Nanobody substitutions against Nitrospira PhoB

The target is PhoB, a transcriptional regulator of the phosphate regulon, from Nitrospira sp.; the sequence used may cover only one domain.

Target sequence: MDLTCHEVLVNGHAVDLTPREFQILKQFLESPRRVFSRQEMFNRVWGEGYALEEHALDVHIHSLRQKIEQNPASPTCLLTVRGVGYKLRG

Starting nanobody: QVQLQESGGGLVQPGGSLRLSCAASGSISDIDALGWYRQAPGKQREQVATISSIGIILYADSVKGRFTISRDNAKNTVYLQMNSLKPEDTAVYYCNAKNYRGGGRTDQSWGQGTQVTVSS

Computed backbone of the complex, before any changes:
């Protein structure tokens, strides 16, 4: 694959996202700073007709953090809202 | 809500370049996400480029490597530099601003659009 064809930049640096990661990030950017529950984000990205697998979203959030956070262990952009879900800071 | 006014559209030959500008009525430094969308005849409006307040930029696959979004907070202006234009880029281009309002609400502002036509 030609790496010069990137769809995402983070602070000026190209980042390769899987199609699923891209769709999740796009959802966050269409409603910036909104807290999405795991069920709500899953429904928007996987579709409402599928069985909920909450840990599937968590895996993708973890992978996204590895790619967009300066320090994935201490995220500042893609945040957990304890007991509720996730949000993109802004 | 901020008011947005696009300019810079026009007629250009394939392979040419255009620079679109979007002037905002107020500060863009606090806007959560700014972007460009386009709508070709008979098609739905599609996202072209988005720039967030936290330094994330997204491009549609069809324009990556050819278009560059940027902003100038001092001038309250968002730009779209369009290079290597193709007839498929022909559309009305709209500027968009998004702000979170709390309670799960996002306010959006749209410009009136500027026509880009790529034709020999």
């Amino acid at each position: 694959m030609d790496l010069t064809c990137h769809e995402v930049l983070v602070n000026g640096h190209a980042v390769d996202l899987t199609p699923r990661e891209f769709q999740i990030l796009k959802q966050f950017l269409e409603s910036p700073r909104r807290v999405f529950s795991r069920q709500e984000m899953f429904n928007r990205v996987w579709g409402e007709g599928y069985a909920l697998e909450e840990h599937a979203l968590d895996v993708h959030i973890h992978s996204l953090r590895q790619k967009i956070e300066q320090n994935p262990a201490s995220p500042t952009c893609l945040l957990t809202v304890r007991g509720v879900g996730y949000k993109l800071r802004g | 809500q901020v008011q947005l006014q696009e300019s810079g559209g026009g007629l250009v030959q394939p392979g040419g370049s255009l620079r679109l500008s979007c002037a905002a009525s107020g500060s863009i430094s606090d806007i959560d996400a700014l972007g460009w969308y386009r709508q070709a005849p008979g098609k739905q409006r599609e996202q072209v480029a988005t720039i967030s307040s936290i330094g994330i930029i997204l491009y549609a696959d069809s324009v990556k490597g050819r278009f560059t979004i940027s902003r100038d907070n001092a001038k309250n202006t968002v730009y779209l530099q369009m290079n290597s234009l193709k007839p498929e880029d022909t559309a009305v281009y709209y500027c968009n601003a998004k702000n979170y309002r709390g309670g799960g609400r996002t306010d959006q502002s749209w410009g009136q659009g500027t026509q880009v036509t790529v034709s020999s």

The site spans the target's strand at Val8 to Val10, its helix from Phe22 to Glu30, the loop bearing Pro32 and Arg33, and its C-terminal strand. The nanobody's CDR2 pairs backbone to backbone with the first strand. Numbering is sequential along each chain. All structures here are models, and all binding effects are predicted from them rather than measured.

Round 1. L58F and K98H. Binder Leu58, in CDR2, packs against target Phe22, Lys26 and Leu29; binder Lys98, in CDR3, touches target Pro32 and forms a salt bridge with Glu30. Predicted affinity: much worsened. No reliable pose emerges. The ring may crowd the helix, and mostly neutral histidine is a poor partner for glutamate, but the effects cannot be separated.

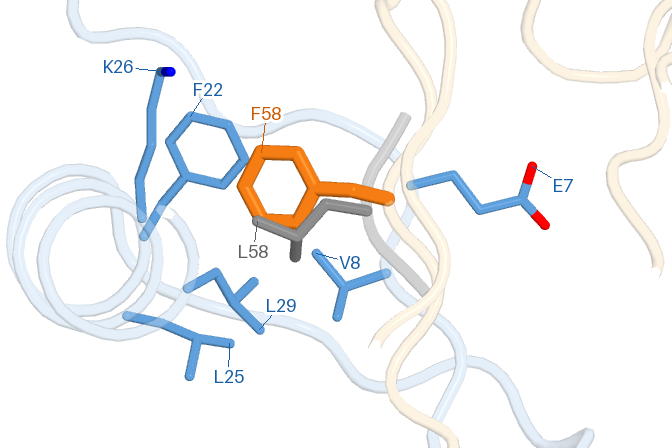
L58F near target Phe22, Lys26 and Leu29, with the old side chain gray, the new one orange and target residues blue. In every panel, a dashed line is a polar contact in that particular model; a bond that most other predictions lack is treated as absent in the text.

Round 2. I57L. Binder Ile57 rests on target Leu9 and shares a backbone hydrogen bond with it. In the model, the substitution seems not to matter for binding. Leucine keeps both contacts, probably because it is equally hydrophobic and similar in size. The running best stands.

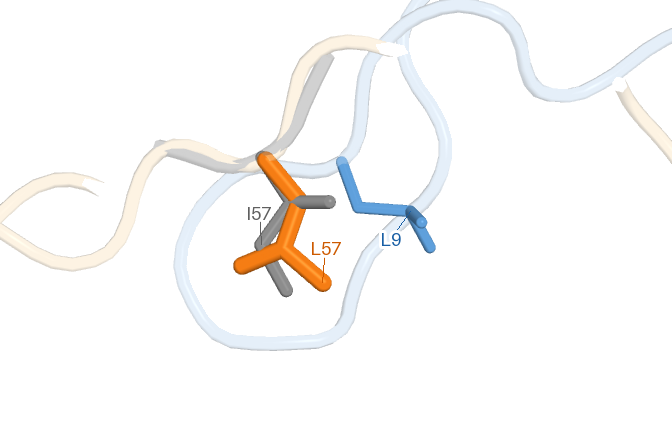
I57L beside target Leu9.

Round 3. G55T, Y59F and Y100I. Binder Gly55 and Tyr59 make backbone hydrogen bonds to target Asn11 and Glu7, respectively. Tyr59 also touches target Leu9, and binder Tyr100 lies against target Arg33 and Arg34. The predicted affinity trails that of the running best by far. The model cannot place this variant confidently. Threonine may strain a turn suited to glycine, though either other substitution could be responsible.

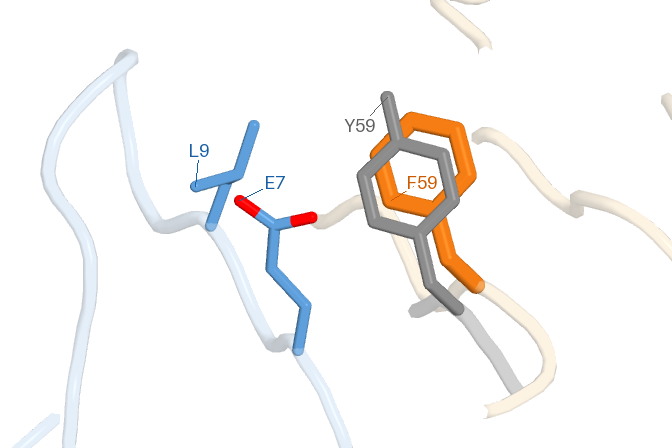
Y59F near target Glu7 and Leu9.

Round 4. I56V and I57T. Binder Ile56 contacts target Leu25 and Leu88, while Ile57 pairs with target Leu9. The predicted effect on binding is strongly negative. The pose becomes uncertain, perhaps because two neighbors lose hydrophobic surface at once.

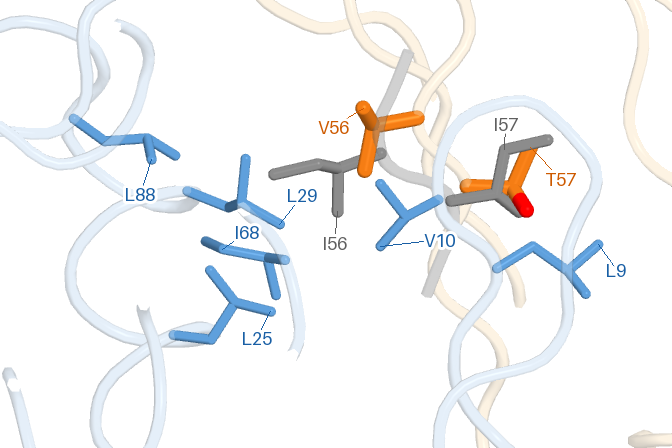
I56V and I57T laid onto the earlier pose, near target Leu9, Leu25 and Leu88.

Round 5. I54L. Binder Ile54 sits against target Cys77, Leu88, Arg89 and Gly90. Modelled affinity: worsened. Leucine reaches the same residues, but the binder's framework loses contacts between Asp61 and target Glu7, and between Lys64 and target His6. The different branching may shift how CDR2 seats.

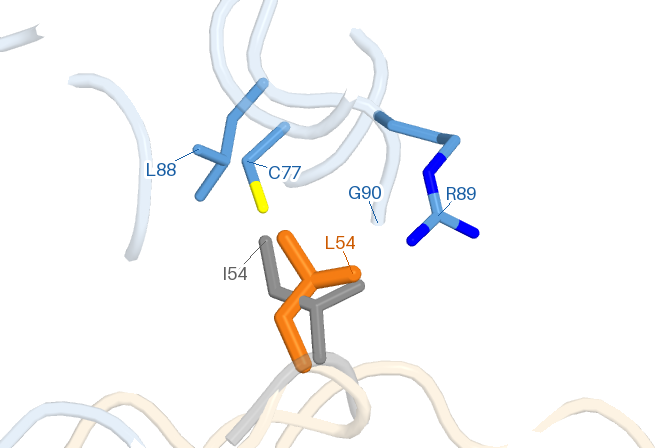
I54L among target Cys77, Leu88, Arg89 and Gly90.

Round 6. S53T. Binder Ser53 only grazes target Gly90. The substitution seems to hurt predicted binding. Threonine grazes it too; the framework contacts lost in round 5 go again, and binder Asp61 now touches target Cys5. Branching close to the backbone may nudge the loop.

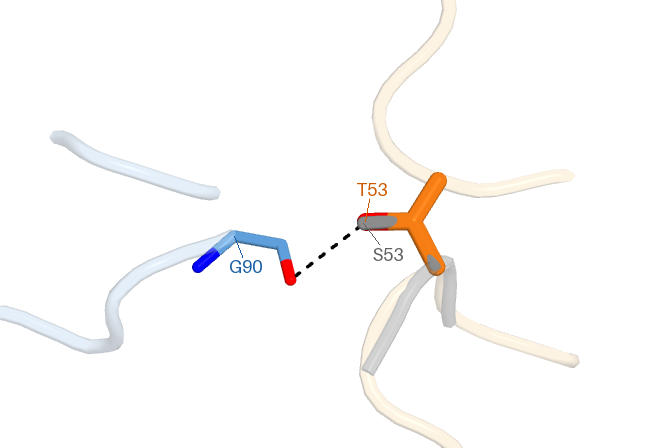
S53T beside target Gly90.

Round 7. I56H. Binder Ile56 lies against target Leu25 and Leu88. The affinity expected with histidine falls far below that of the running best. No dependable pose is found. A polar ring probably fits badly among these leucines.

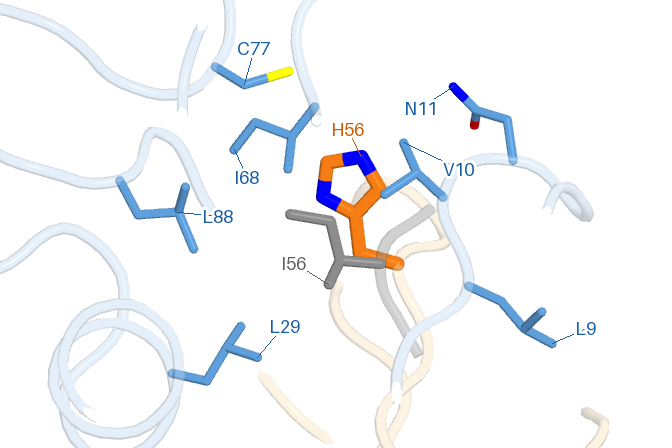
I56H laid onto the earlier pose, near target Val10, Leu29 and Leu88.

Round 8. I31Y, I54L and G103D. Binder Ile31 and Gly103 have no steady target contact; Ile54 meets target Cys77 and Leu88 to Gly90. The computed effect on binding is strongly negative. Leu54 keeps its partners, the framework losses of round 5 recur, and binder Tyr100 gains target Pro32. The drop exceeds that of I54L alone, suggesting a further cost from Tyr31 or Asp103, although neither holds a target contact.

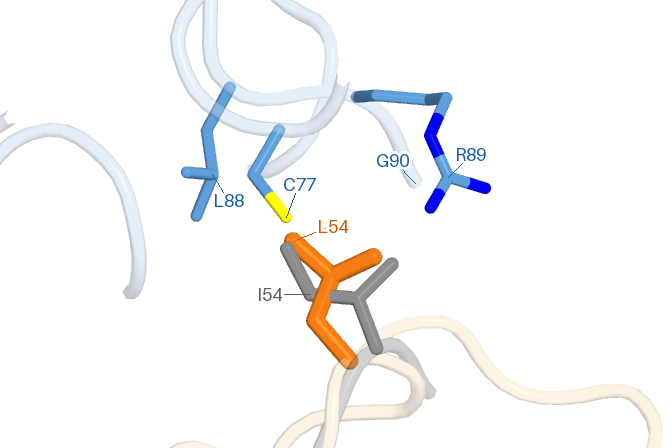
I54L against target Cys77, Leu88, Arg89 and Gly90.

Round 9. A33F, I56V and I57V. Binder Ala33, in CDR1, brushes target Leu29 and Pro32; Ile56 contacts target Leu25 and Leu88, and Ile57 target Leu9. Predicted affinity: much worsened. The complex has no trustworthy pose. Phenylalanine may lack room while the valines fill too little.

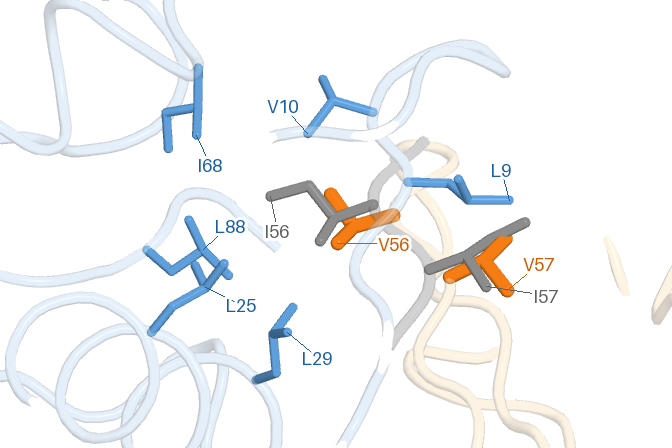
I56V and I57V near target Leu9, Leu25 and Leu88.

Round 10. R105G. Binder Arg105, in CDR3, makes no lasting contact with the target. The substitution seems to help modelled binding and enters the running best. Glycine makes no steady contact either, so contacts do not explain the gain. Added loop freedom or reduced positive charge might.

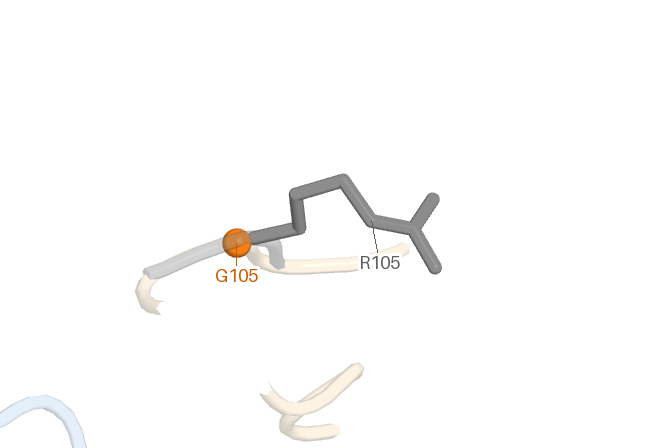
R105G, with no target residue close enough to draw.

Round 11. L58A. In the running best, binder Leu58 contacts target Val8, Phe22, Leu25, Lys26 and Leu29. The predicted affinity with alanine trails far behind. The model finds no convincing pose, probably because a methyl group leaves this broad hydrophobic patch unfilled.

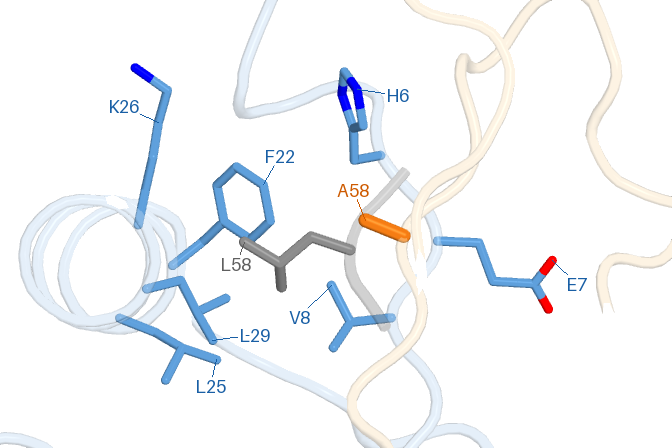
L58A facing target Val8, Phe22, Leu25, Lys26 and Leu29.

Round 12. I57S. Binder Ile57 meets target Leu9 through both packing and a backbone hydrogen bond. The predicted effect on binding is negative. Serine keeps both, while binder Tyr59 gains target Leu9 and binder Lys64 bonds to the backbone of target Cys5. Since leucine is tolerated here, serine's smaller, polar side chain probably covers Leu9 too poorly.

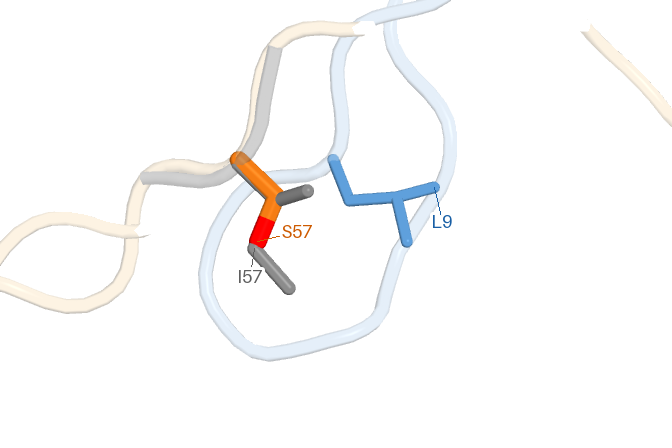
I57S beside target Leu9.

Round 13. S53K, L58I and Q108D. Binder Ser53 now hydrogen-bonds to the backbone of target Gly90, Leu58 covers target Val8 and the helix, and Gln108 has no steady contact. Computed affinity: improved, and all three carry forward. Lys53 trades the hydrogen bond for packing on Gly90, Ile58 keeps every partner but target Leu25, and Asp108 stays clear of the target. Isoleucine appears acceptable at 58, but no single substitution can take the credit.

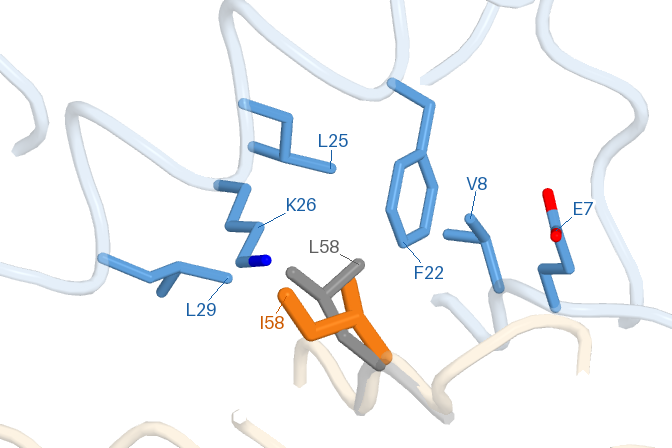
L58I facing target Val8, Phe22, Lys26 and Leu29.

Round 14. S52G and T106S. Binder Ser52 lightly touches target Leu29, and binder Thr106 rests on target Ser31. The pair seems to hurt predicted binding badly. No pose is well supported. Glycine may loosen CDR2, or the missing threonine methyl may weaken CDR3 packing.

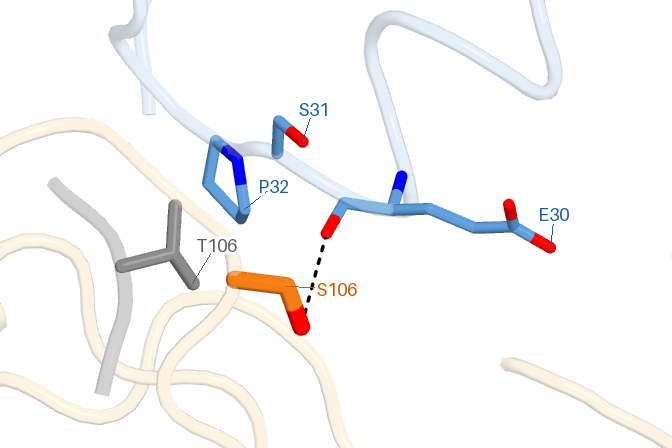
T106S near target Glu30, Ser31 and Pro32.

Round 15. D30S and L34M. Neither binder Asp30 nor Leu34, both in CDR1, holds a target contact. The expected affinity roughly equals that of the running best, which is retained. The new residues also stay off the target, which probably explains the tolerance, though binder Lys53 loses target Gly90.

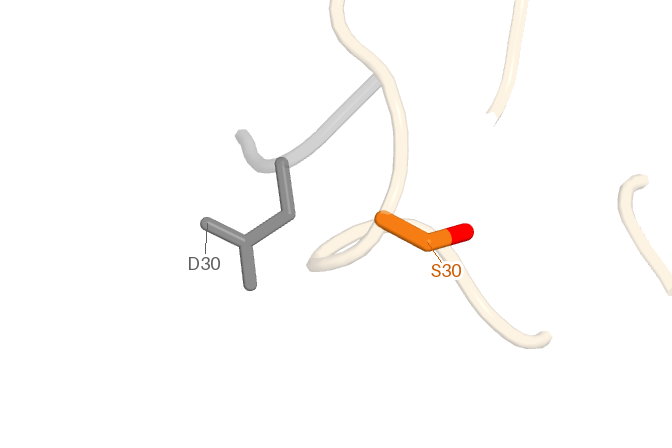
D30S, with no target residue near enough to show.

Round 16. I56V and Y59Q. Binder Ile56 contacts target Leu25 and Leu88; Tyr59 packs on target Glu7 and bonds to its backbone. The modelled effect on binding is strongly negative. The pose shifts: Val56 touches target Leu29 instead, while Gln59 adds a hydrogen bond to Glu7 and touches target Leu9. Other contacts form, but binder Asp32, Tyr37 and Gln47 lose interactions with target Arg33, Glu30 and Lys26, respectively. Every variant containing I56V has fared poorly, which casts suspicion on it without isolating it.

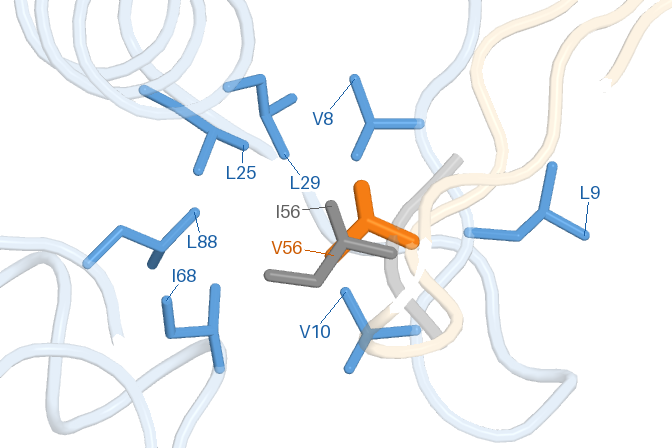
I56V near target Leu25, Leu29 and Leu88.

Round 17. S52A and G104K. Binder Ser52 skims target Leu29, and Gly104 skims target Arg34. Predicted affinity: improved, and both join the running best. Ala52 still skims Leu29; Lys104 has no steady contact. Binder Lys98 gains a hydrogen bond to the backbone of target Glu30, and target Gly90 exchanges binder Lys53 and Ile54 for Asp32. However, binder Ile56 loses target Leu88, and Lys53 approaches the like-charged target Arg33. A subtle reseating may explain the net gain, with neither substitution tested alone.

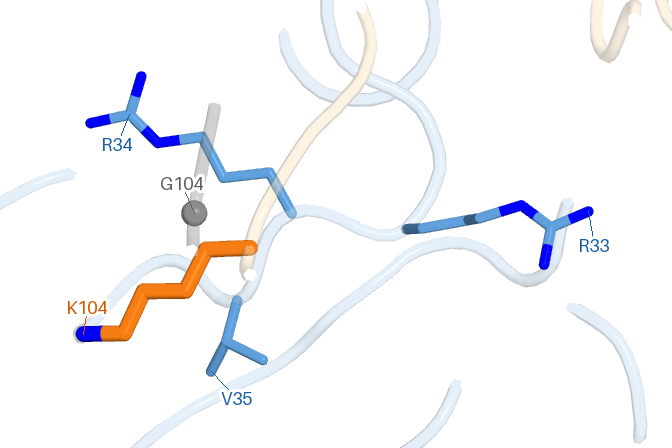
G104K near target Arg33, Arg34 and Val35.

Round 18. D32N. Binder Asp32 touches target Pro32, Arg33 and Gly90 and forms a salt bridge with Arg33. The substitution seems to hurt computed binding severely. Asparagine keeps the packing but offers Arg33 only a hydrogen bond. Binder Tyr37 and Gln47 lose target Glu30 and Lys26, while binder Asp61 gains target Cys5. With shape nearly unchanged, the lost charge is the likely cause.

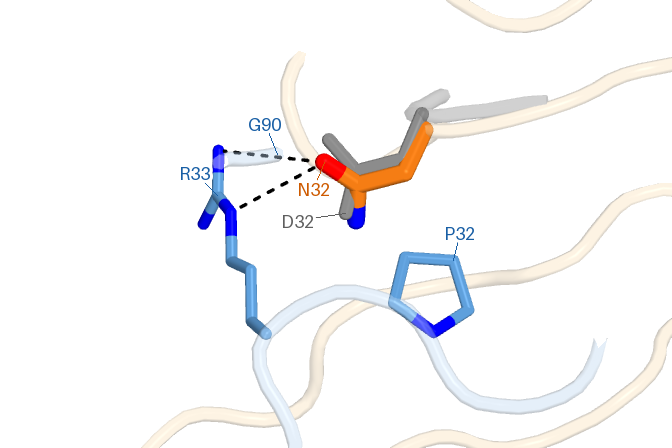
D32N beside target Pro32, Arg33 and Gly90.

The best design overall comes from round 17 and carries S52A, S53K, L58I, G104K, R105G and Q108D. It has a confidently modelled interface and is predicted to bind far better than the starting nanobody.

Final sequence: QVQLQESGGGLVQPGGSLRLSCAASGSISDIDALGWYRQAPGKQREQVATIAKIGIIIYADSVKGRFTISRDNAKNTVYLQMNSLKPEDTAVYYCNAKNYRGGKGTDDSWGQGTQVTVSS

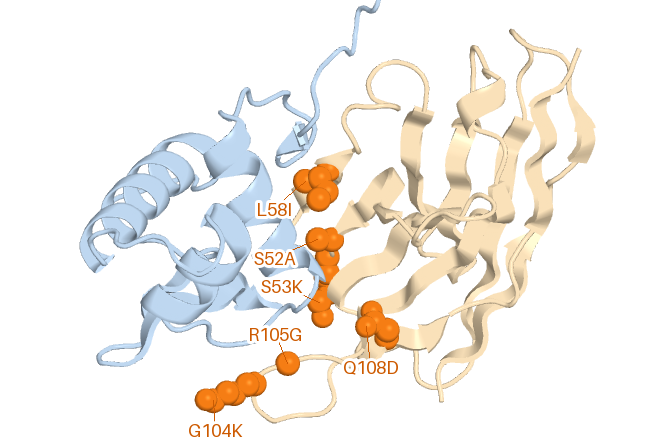
The final complex, with the target pale blue, the binder pale orange and side chains that differ from the start as orange spheres.

Against this target, the predictions favor a CDR2 that pairs its backbone with target Glu7, Leu9 and Asn11 and presents medium-sized aliphatic side chains. On the binder, that means isoleucine at 54 by the target's C-terminal strand, isoleucine at 56 by target Leu25, and isoleucine or leucine at 57 over target Leu9 and at 58 against the helix.

They also favor a negative charge at binder 32 facing target Arg33. Binder Lys98 and Tyr37 engage target Glu30 in the best model, and Gly55 and Tyr59 support the strand pairing, though none was varied alone. Glycine is preferred to arginine at binder 105, for reasons the contacts leave open.

The single substitutions they disfavor are asparagine at binder 32, threonine at 53, leucine at 54, histidine at 56, serine at 57 and alanine at 58. Valine at 56 and phenylalanine at 58 also warrant caution, on evidence from combinations only.